Q: The target is a tyrosine-type recombinase/integrase from Pseudomonadota: MDHLERERANSVRSRNARLSAIRVFLKYAAHEDLTALAVIERSLAVPQKRHDKPVLGYLTRPEVHAIINAPDPKTWAGRRDRALFAFLYNTGARVSEAINLQVGSVILETAPVVHLHGKGRKRRSVPLWNETARSLKRWGQDLRDRRADAYLFPNSSGGRLSRSSVRQRLDLAVNAAGRDVPSVMAKAISPHTFRHTTAMHLLQSGIDLTVIALWLGHEDTSTTSIYMEADIAMKEEALSRLQPVTATGVRYRPPDKLMHFLQSL

The starting design is an 84-residue minibinder: MSEEEREEKLENQELQIYLLDYMNSNEEDRKEIDIEYMMELIEKFIKRREKKMKRMKNEEAKKLSKRFIEELRELYKKLKERRR

In silico complex, binder last:
């Protein structure tokens, strides 16, 4: 128990990128349904000693899954919200980025990706897990306005969602998720909680903080200049740690245009 | 690793992420950040770090920690004003 936790903690210091169990878990999350994720989580869980546990400021993977799948799939708003929450977790996007996101900014074919405009007008691209891409594709079939410049996550009138509307929809989802995963009720969950959770999950899987900063669109001129030429390789490494290992051993390889675009950050 | 050391490591990681996100957010996006929790993380970090600094032998590491704590205290004051 403590030995395994100590080894995982020590691998954060770059000694052991071979903590493959966590990587397999994250990769399965991108390609498996909720049942498979719950089974993987139970298989990887280490029983904790019985002590009062602190309330974490971010979500566990079962909590994320419960919230993403809590909106009612029988309603248009519920299907939008499922896609929105899956998107927020995958990308760590700011609420402002998500509510302004246009249909044309998402590429859902081979090597799915979203193009986000971050702080200071600098663009970034974030790869999408296949499960997120499938969720966005399903949601796209429900969109009433599919023009490239239409909002991907519109309000009921086709306009831009407000930050307060996203908060309200999230609160509904958290309350519903609490029936299956009660721990979410003890947490102060906001839309920013997805962004924080994404960053924490990447960090805990051994992804370097510099790569996380690029993923989240954080501009740091010194960090960007130091690692700009390796930017795509870092994002590919982060994605490979979150994607399932295929039977053929083929790794994700983005198209040349995607690689060139990611380097423009 | 004890439960307390694991908790400290997680909270330090949360603080790292909060610092990066806050510093790279505009005023509108900062409204979504949990300032109260961020301030709590800063307080815990400073208390723990000051305790460890009393036992530090490496003067360069001690100097860096002191400088970082001073920056966190300044940020804490700014966050406290924002809370109003």
């Amino acid at each position: 128990m403590d030995h395994l936790e100590r080894e995982r903690a020590n691998s954060v210091r770059s000694r052991n990128a071979r903590l493959s169990a966590i990587r397999v878990f994250l990769k399965y999350a991108a390609h498996e349904d909720l049942t498979a994720l719950a089974v993987i989580e139970r298989s990887l869980a280490v029983p904790q000693k019985r002590h009062d546990k602190p309330v974490l400021g971010y979500l566990t993977r079962p909590e994320v899954h419960a919230i993403i799948n809590a909106p009612d799939p029988k309603t248009w708003a519920g299907r939008r919200d499922r896609a929105l929450f899956a998107f927020l977790y995958n990308t760590g996007a700011r609420v402002s980025e998500a509510i302004n996101l246009q249909v044309g900014s998402v590429i859902l074919e081979t090597a799915p990706v979203v193009h986000l405009h971050g702080k200071g007008r600098k663009r970034r691209s974030v790869p999408l897990w296949n499960e997120t891409a499938r969720s966005l594709k399903r949601w796209g079939q429900d969109l009433r306005d599919r023009r490239a410049d239409a909002y991907l996550f519109p309000n009921s009138s086709g306009g831009r969602l407000s930050r307060s509307s996203v908060r309200q929809r999230l609160d509904l989802a958290v309350n519903a998720a609490g029936r299956d995963v009660p721990s979410v009720m003890a947490k102060a969950i906001s839309p920013h909680t997805f962004r924080h959770t994404t960053a924490m999950h990447l960090l805990q899987s051994g992804i370097d903080l510099t790569v996380i900063a690029l993923w989240l669109g954080h501009e740091d001129t010194s960090t960007t200049s130091i690692y700009m030429e390796a930017d795509i390789a870092m994002k590919e490494e982060a994605l490979s740690r979150l994607q399932p290992v295929t039977a053929t051993g083929v790794r994700y390889r983005p198209p040349d245009k995607l690689m060139h675009f990611l380097q423009s950050l | 690793m004890s439960e307390e050391e694991r908790e400290e490591k997680l909270e330090n990681q949360e603080l790292q992420i909060y610092l990066l996100d806050y510093m790279n957010s505009n005023e509108e996006d900062r409204k979504e950040i949990d300032i109260e929790y961020m301030m709590e993380l800063i307080e815990k970090f400073i208390k723990r770090r000051e305790k460890k600094m009393k036992r530090m032998k490496n003067e360069e590491a001690k100097k860096l920690s002191k400088r970082f704590i001073e920056e966190l205290r300044e940020l804490y004051k700014k966050l406290k004003e924002r809370r109003r």

What is the site like?

A: It combines nonpolar target residues (A199, M200, L203, I212, A213), histidines (H192, H196, H218), arginines (R94, R121, R163, R195) and a loop around G57. The binder meets it mainly with helices 1 and 2. All structures and binding changes here are computed from models of the interface, not measured.

Q: What does R to K at position 6 of the binder do?

A: R6, in helix 1, only grazes target Q48. The mutation is predicted to be tolerated, with no gain, so the starting design remains the incumbent. K6 has no lasting target contact, and keeping the charge at a peripheral position probably changes little.

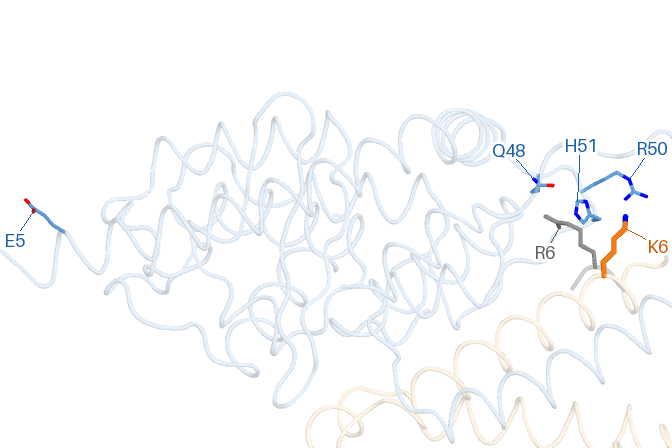
R to K at position 6 with target Q48, R50 and H51, showing the old side chain in gray, the new in orange and target residues in blue. In every panel, a dashed line is a polar contact in that particular model; the discussion ignores those that don't recur across predictions.

Q: What about E to Y at position 14 with Q to M at position 16?

A: Both lie in helix 1. E14 hydrogen-bonds to target H196 and the G57 backbone and rests against Y58 and M200, while binder Q16 brushes target L209. Predicted affinity is far lower. The binder shifts, and Y14 bonds to the backbone of target G57 and Y58 but no longer to H196; M16 makes no steady contact. The bulky ring may fit poorly, though either mutation could be responsible.

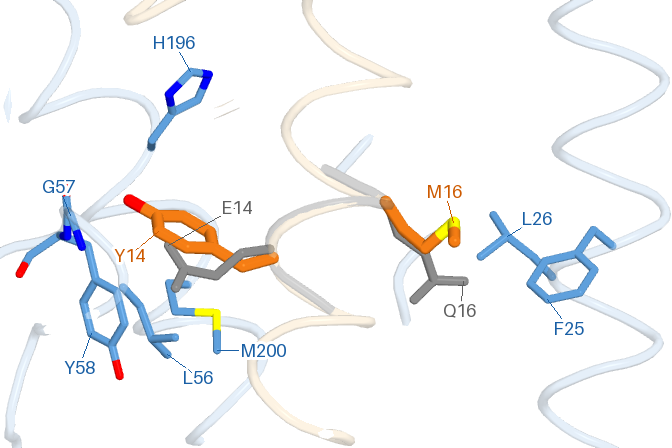
E to Y at position 14 and Q to M at position 16, with target G57, Y58, H196 and M200.

Q: And Q to Y at position 13 with E to K at position 32?

A: Q13, in helix 1, lies against target M200 and L203. E32, in helix 2, touches target V95 and forms a salt bridge with R163. The pair is predicted to be severely damaging. No reliable pose emerges, so the new contacts are unknown. Crowding by tyrosine and repulsion between lysine and target R163 are both plausible.

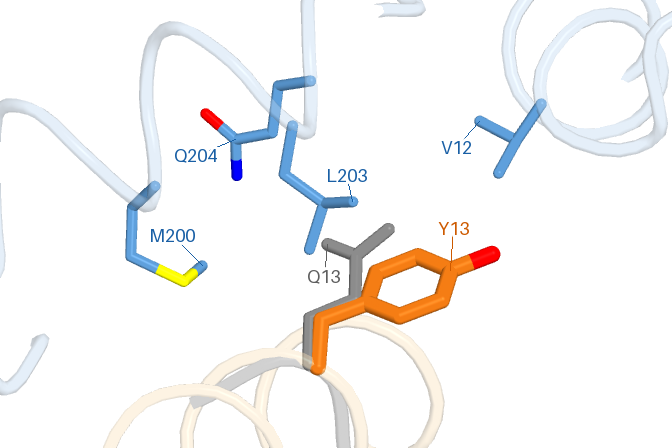
Q to Y at position 13, with target M200, L203 and Q204.

Q: How does Y to A at position 37 fare?

A: Y37, in helix 3, sits against target G57. Predicted affinity is about the same, and the incumbent stays. Alanine loses that contact, but the shifted binder gains others, including its I17 against target M200, which may compensate.

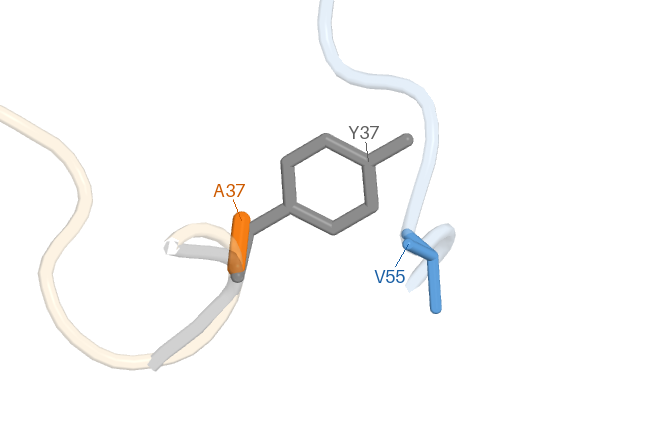
Y to A at position 37, with target V55.

Q: What happens with N to L at position 24 plus D to E at position 29?

A: N24, in helix 1, touches target H218 and hydrogen-bonds to the E219 backbone, while its own backbone bonds to target R94. D29, in helix 2, forms salt bridges with target R94 and R163 and a hydrogen bond with S96. Predicted affinity is higher, and this mutant becomes the incumbent. In the shifted pose, L24 still meets target H218 and its backbone bonds to R121, while E29 bridges target R94 and R121. The longer acid may reach this arginine pair more comfortably, but neither mutation can be credited alone.

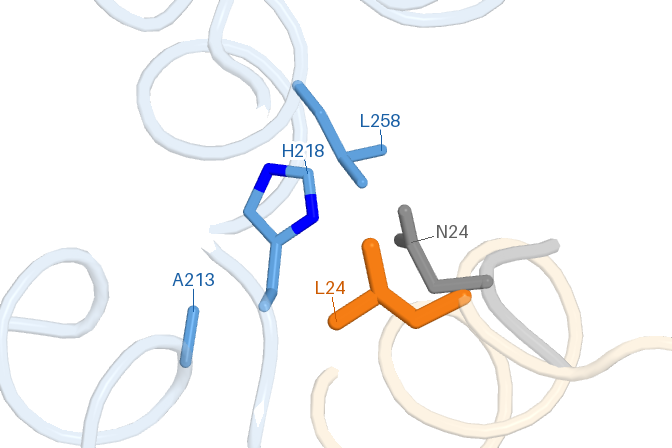
N to L at position 24, with target A213, H218 and L258.

Q: What about Q to F at position 16?

A: In the incumbent, Q16 lightly touches target L203 and L209. The mutation is predicted to be damaging. The binder moves, and F16 merely brushes target F25, so the large nonpolar ring probably finds no pocket to fill.

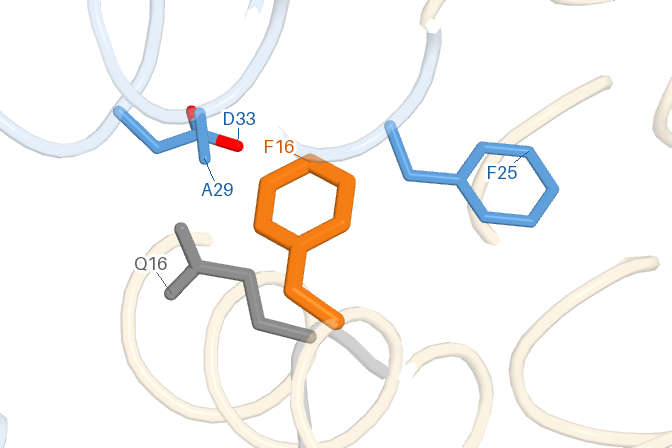
Q to F at position 16, with target F25, A29 and D33.

Q: And Y to I at position 18?

A: Y18, in helix 1, leans on target H196. This change is predicted to be advantageous and joins the incumbent. I18 hardly touches H196, but the binder resettles: its E14 regains a hydrogen bond to target H196, its I17 reaches target I212, and its I33 meets target H192, although its D21 loses contact with H196. The smaller side chain may let its neighbors seat better.

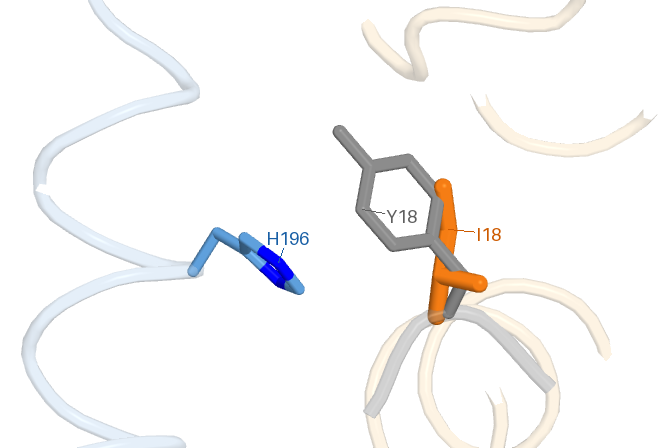
Y to I at position 18, with target H196.

Q: What does A to I at position 61 do?

A: A61, in helix 4, has no stable target contact. The mutant's predicted affinity is lower. The pose shifts and I61 just grazes target Y28, which does not explain the loss.

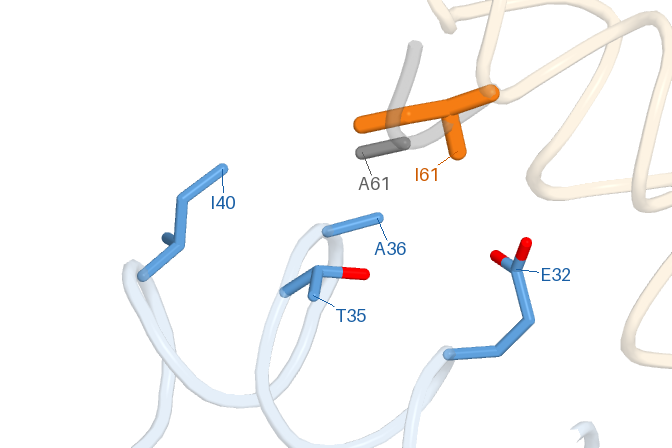
A to I at position 61, with target E32, T35, A36 and I40.

Q: How about Q to V at position 13?

A: Besides touching target M200 and L203, binder Q13 now hydrogen-bonds to target Q204. Predicted affinity is much lower. In an altered pose, V13 meets target D33, L37 and M200, the Q204 bond is gone, and binder D21 loses its bond to target H192. Together with the earlier tyrosine mutant, this suggests that the position suits a slender side chain with a polar tip.

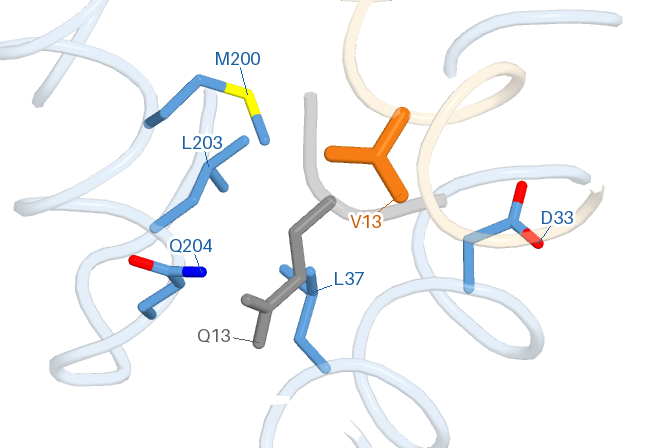
Q to V at position 13, with target D33, L37, M200, L203 and Q204.

Q: What of Y to R at position 37 with K to R at position 52?

A: Both are in helix 3. Y37 rests on target G57 and bonds to its backbone, whereas K52 has no regular target partner. The combination is predicted to be damaging. R37 only skims target V55, L56 and G57, R52 grazes target E32, and binder E14 loses its bond to target H196. Since alanine at 37 is tolerated in the starting design, arginine's arrival may matter more than the ring's loss, but the two mutations cannot be separated.

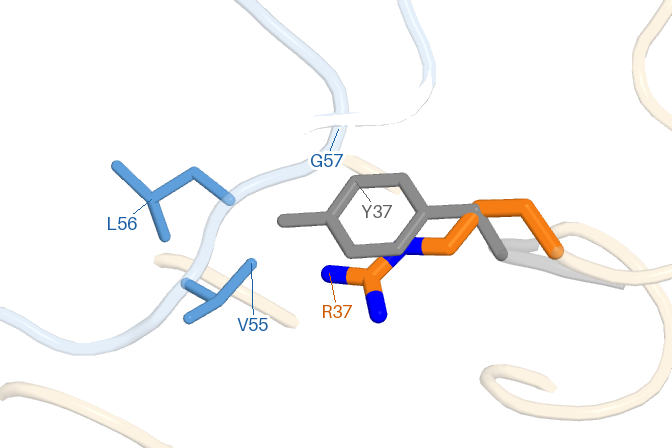
Y to R at position 37, with target V55, L56 and G57.

Q: And E to T at position 4?

A: E4, early in helix 1, brushes target K49. Predicted affinity is essentially unchanged, so the incumbent stands. The pose shifts and T4 brushes target R50 instead; neither light contact seems to matter much.

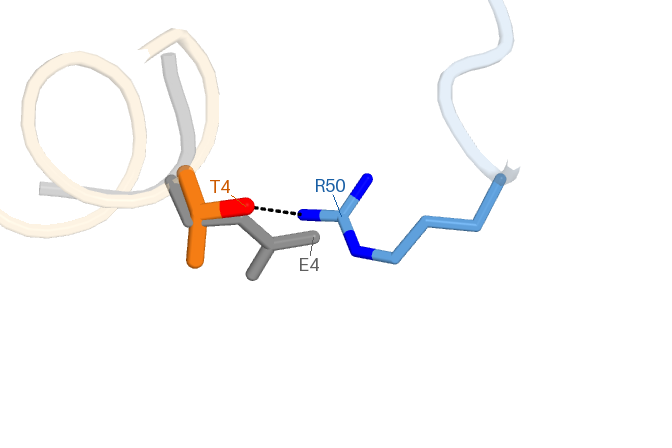
E to T at position 4, with target R50.

Q: What about E to D at position 5?

A: E5, also in helix 1, makes no steady target contact. The swap is predicted to be tolerated but is not kept. Despite a shifted pose, D5 also lacks a partner, so the acid's length probably matters little.

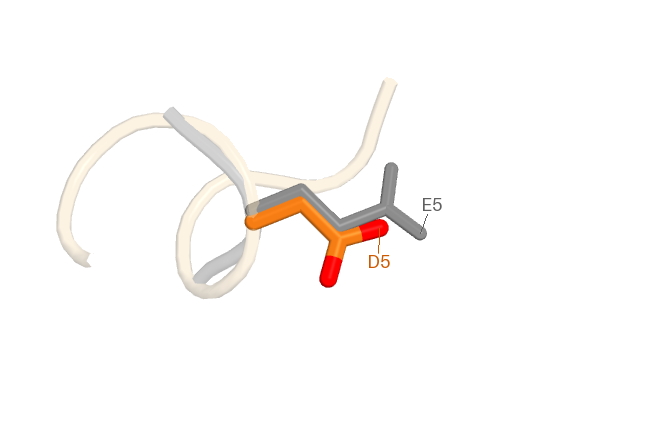
E to D at position 5, with no target residue near enough to draw.

Q: How does D to I at position 21 fare?

A: D21, in helix 1, hydrogen-bonds to target H192 and forms a salt bridge with R195. Isoleucine is predicted to be highly damaging. It nestles against target H192, R195, H196 and L216 but can make neither polar interaction, and the displaced binder also loses its hydrogen bonds to target Q204 and H196. Extra nonpolar contact apparently cannot replace the charge pairing.

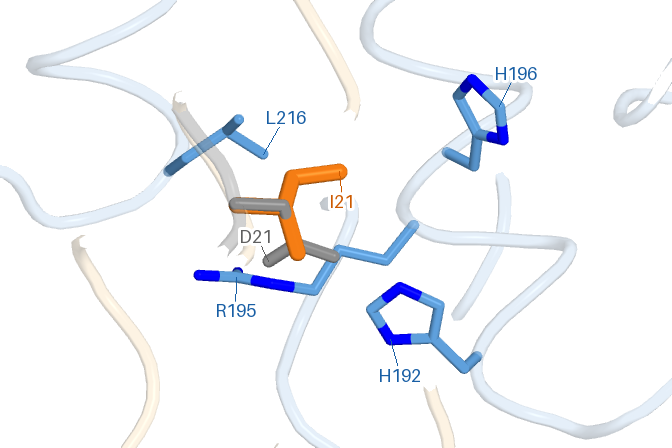
D to I at position 21, with target H192, R195, H196 and L216.

Q: And M to P at position 23 with R to L at position 55?

A: Neither M23, in helix 1, nor R55, in helix 3, consistently touches the target. Predicted affinity is lower for this mutant. P23 meets target R18 in a shifted pose, L55 has no steady contact, and binder I17 leaves target I212. Proline may distort helix 1, although its effect is not isolated.

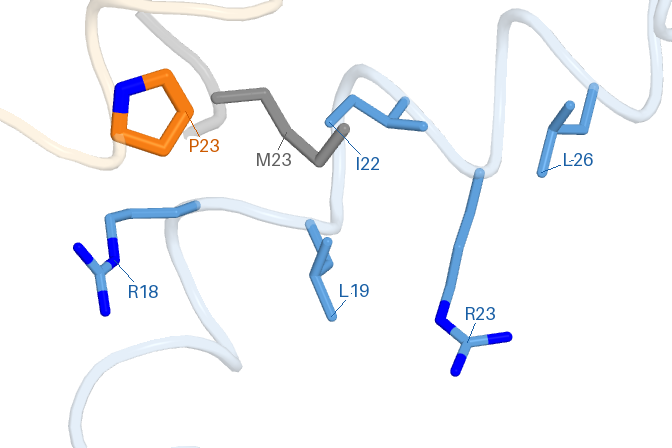
M to P at position 23, with target R18, L19 and I22.

Q: Which design comes out best overall?

A: The incumbent carrying N to L at position 24, D to E at position 29 and Y to I at position 18. Its predicted affinity is far higher than the starting design's, and its interface is modelled with confidence.

Its sequence is: MSEEEREEKLENQELQIILLDYMLSNEEERKEIDIEYMMELIEKFIKRREKKMKRMKNEEAKKLSKRFIEELRELYKKLKERRR

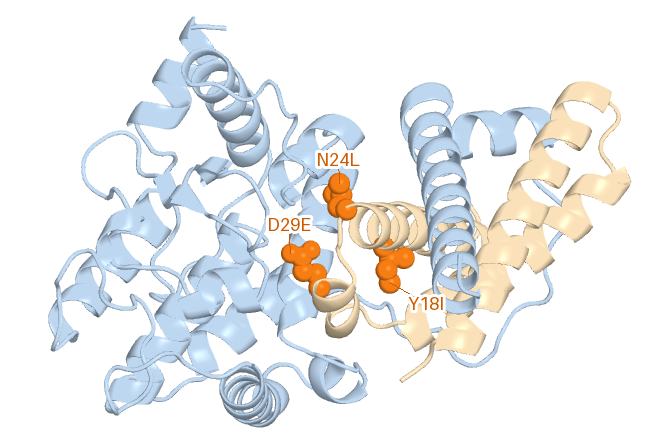
The whole final complex, with the target pale blue, the binder pale orange and the side chains that differ from the start as orange spheres.

Q: What does this target want from a binder?

A: The predictions favor a helix with a nonpolar center flanked by polar anchors. Binder I17 and L20 cover the target's patch of A199, M200, L203, I212 and A213. Around them, glutamine at 13 reaches target Q204, glutamate at 14 bonds to target G57 and H196, and aspartate at 21 pairs with target H192 and R195. Acids at 28 and 29 meet target R163, R94 and R121. Isoleucine is favored over tyrosine at 18, and leucine at 24 with glutamate at 29 is favored as a pair.

The predictions disfavor trading the anchors at 13 and 21 for branched nonpolar residues, and adding nonpolar bulk at 16 or 61. With less certainty, because each comes with another mutation, they also argue against tyrosine at 13 or 14, proline at 23 and positive charge at 32 or 37.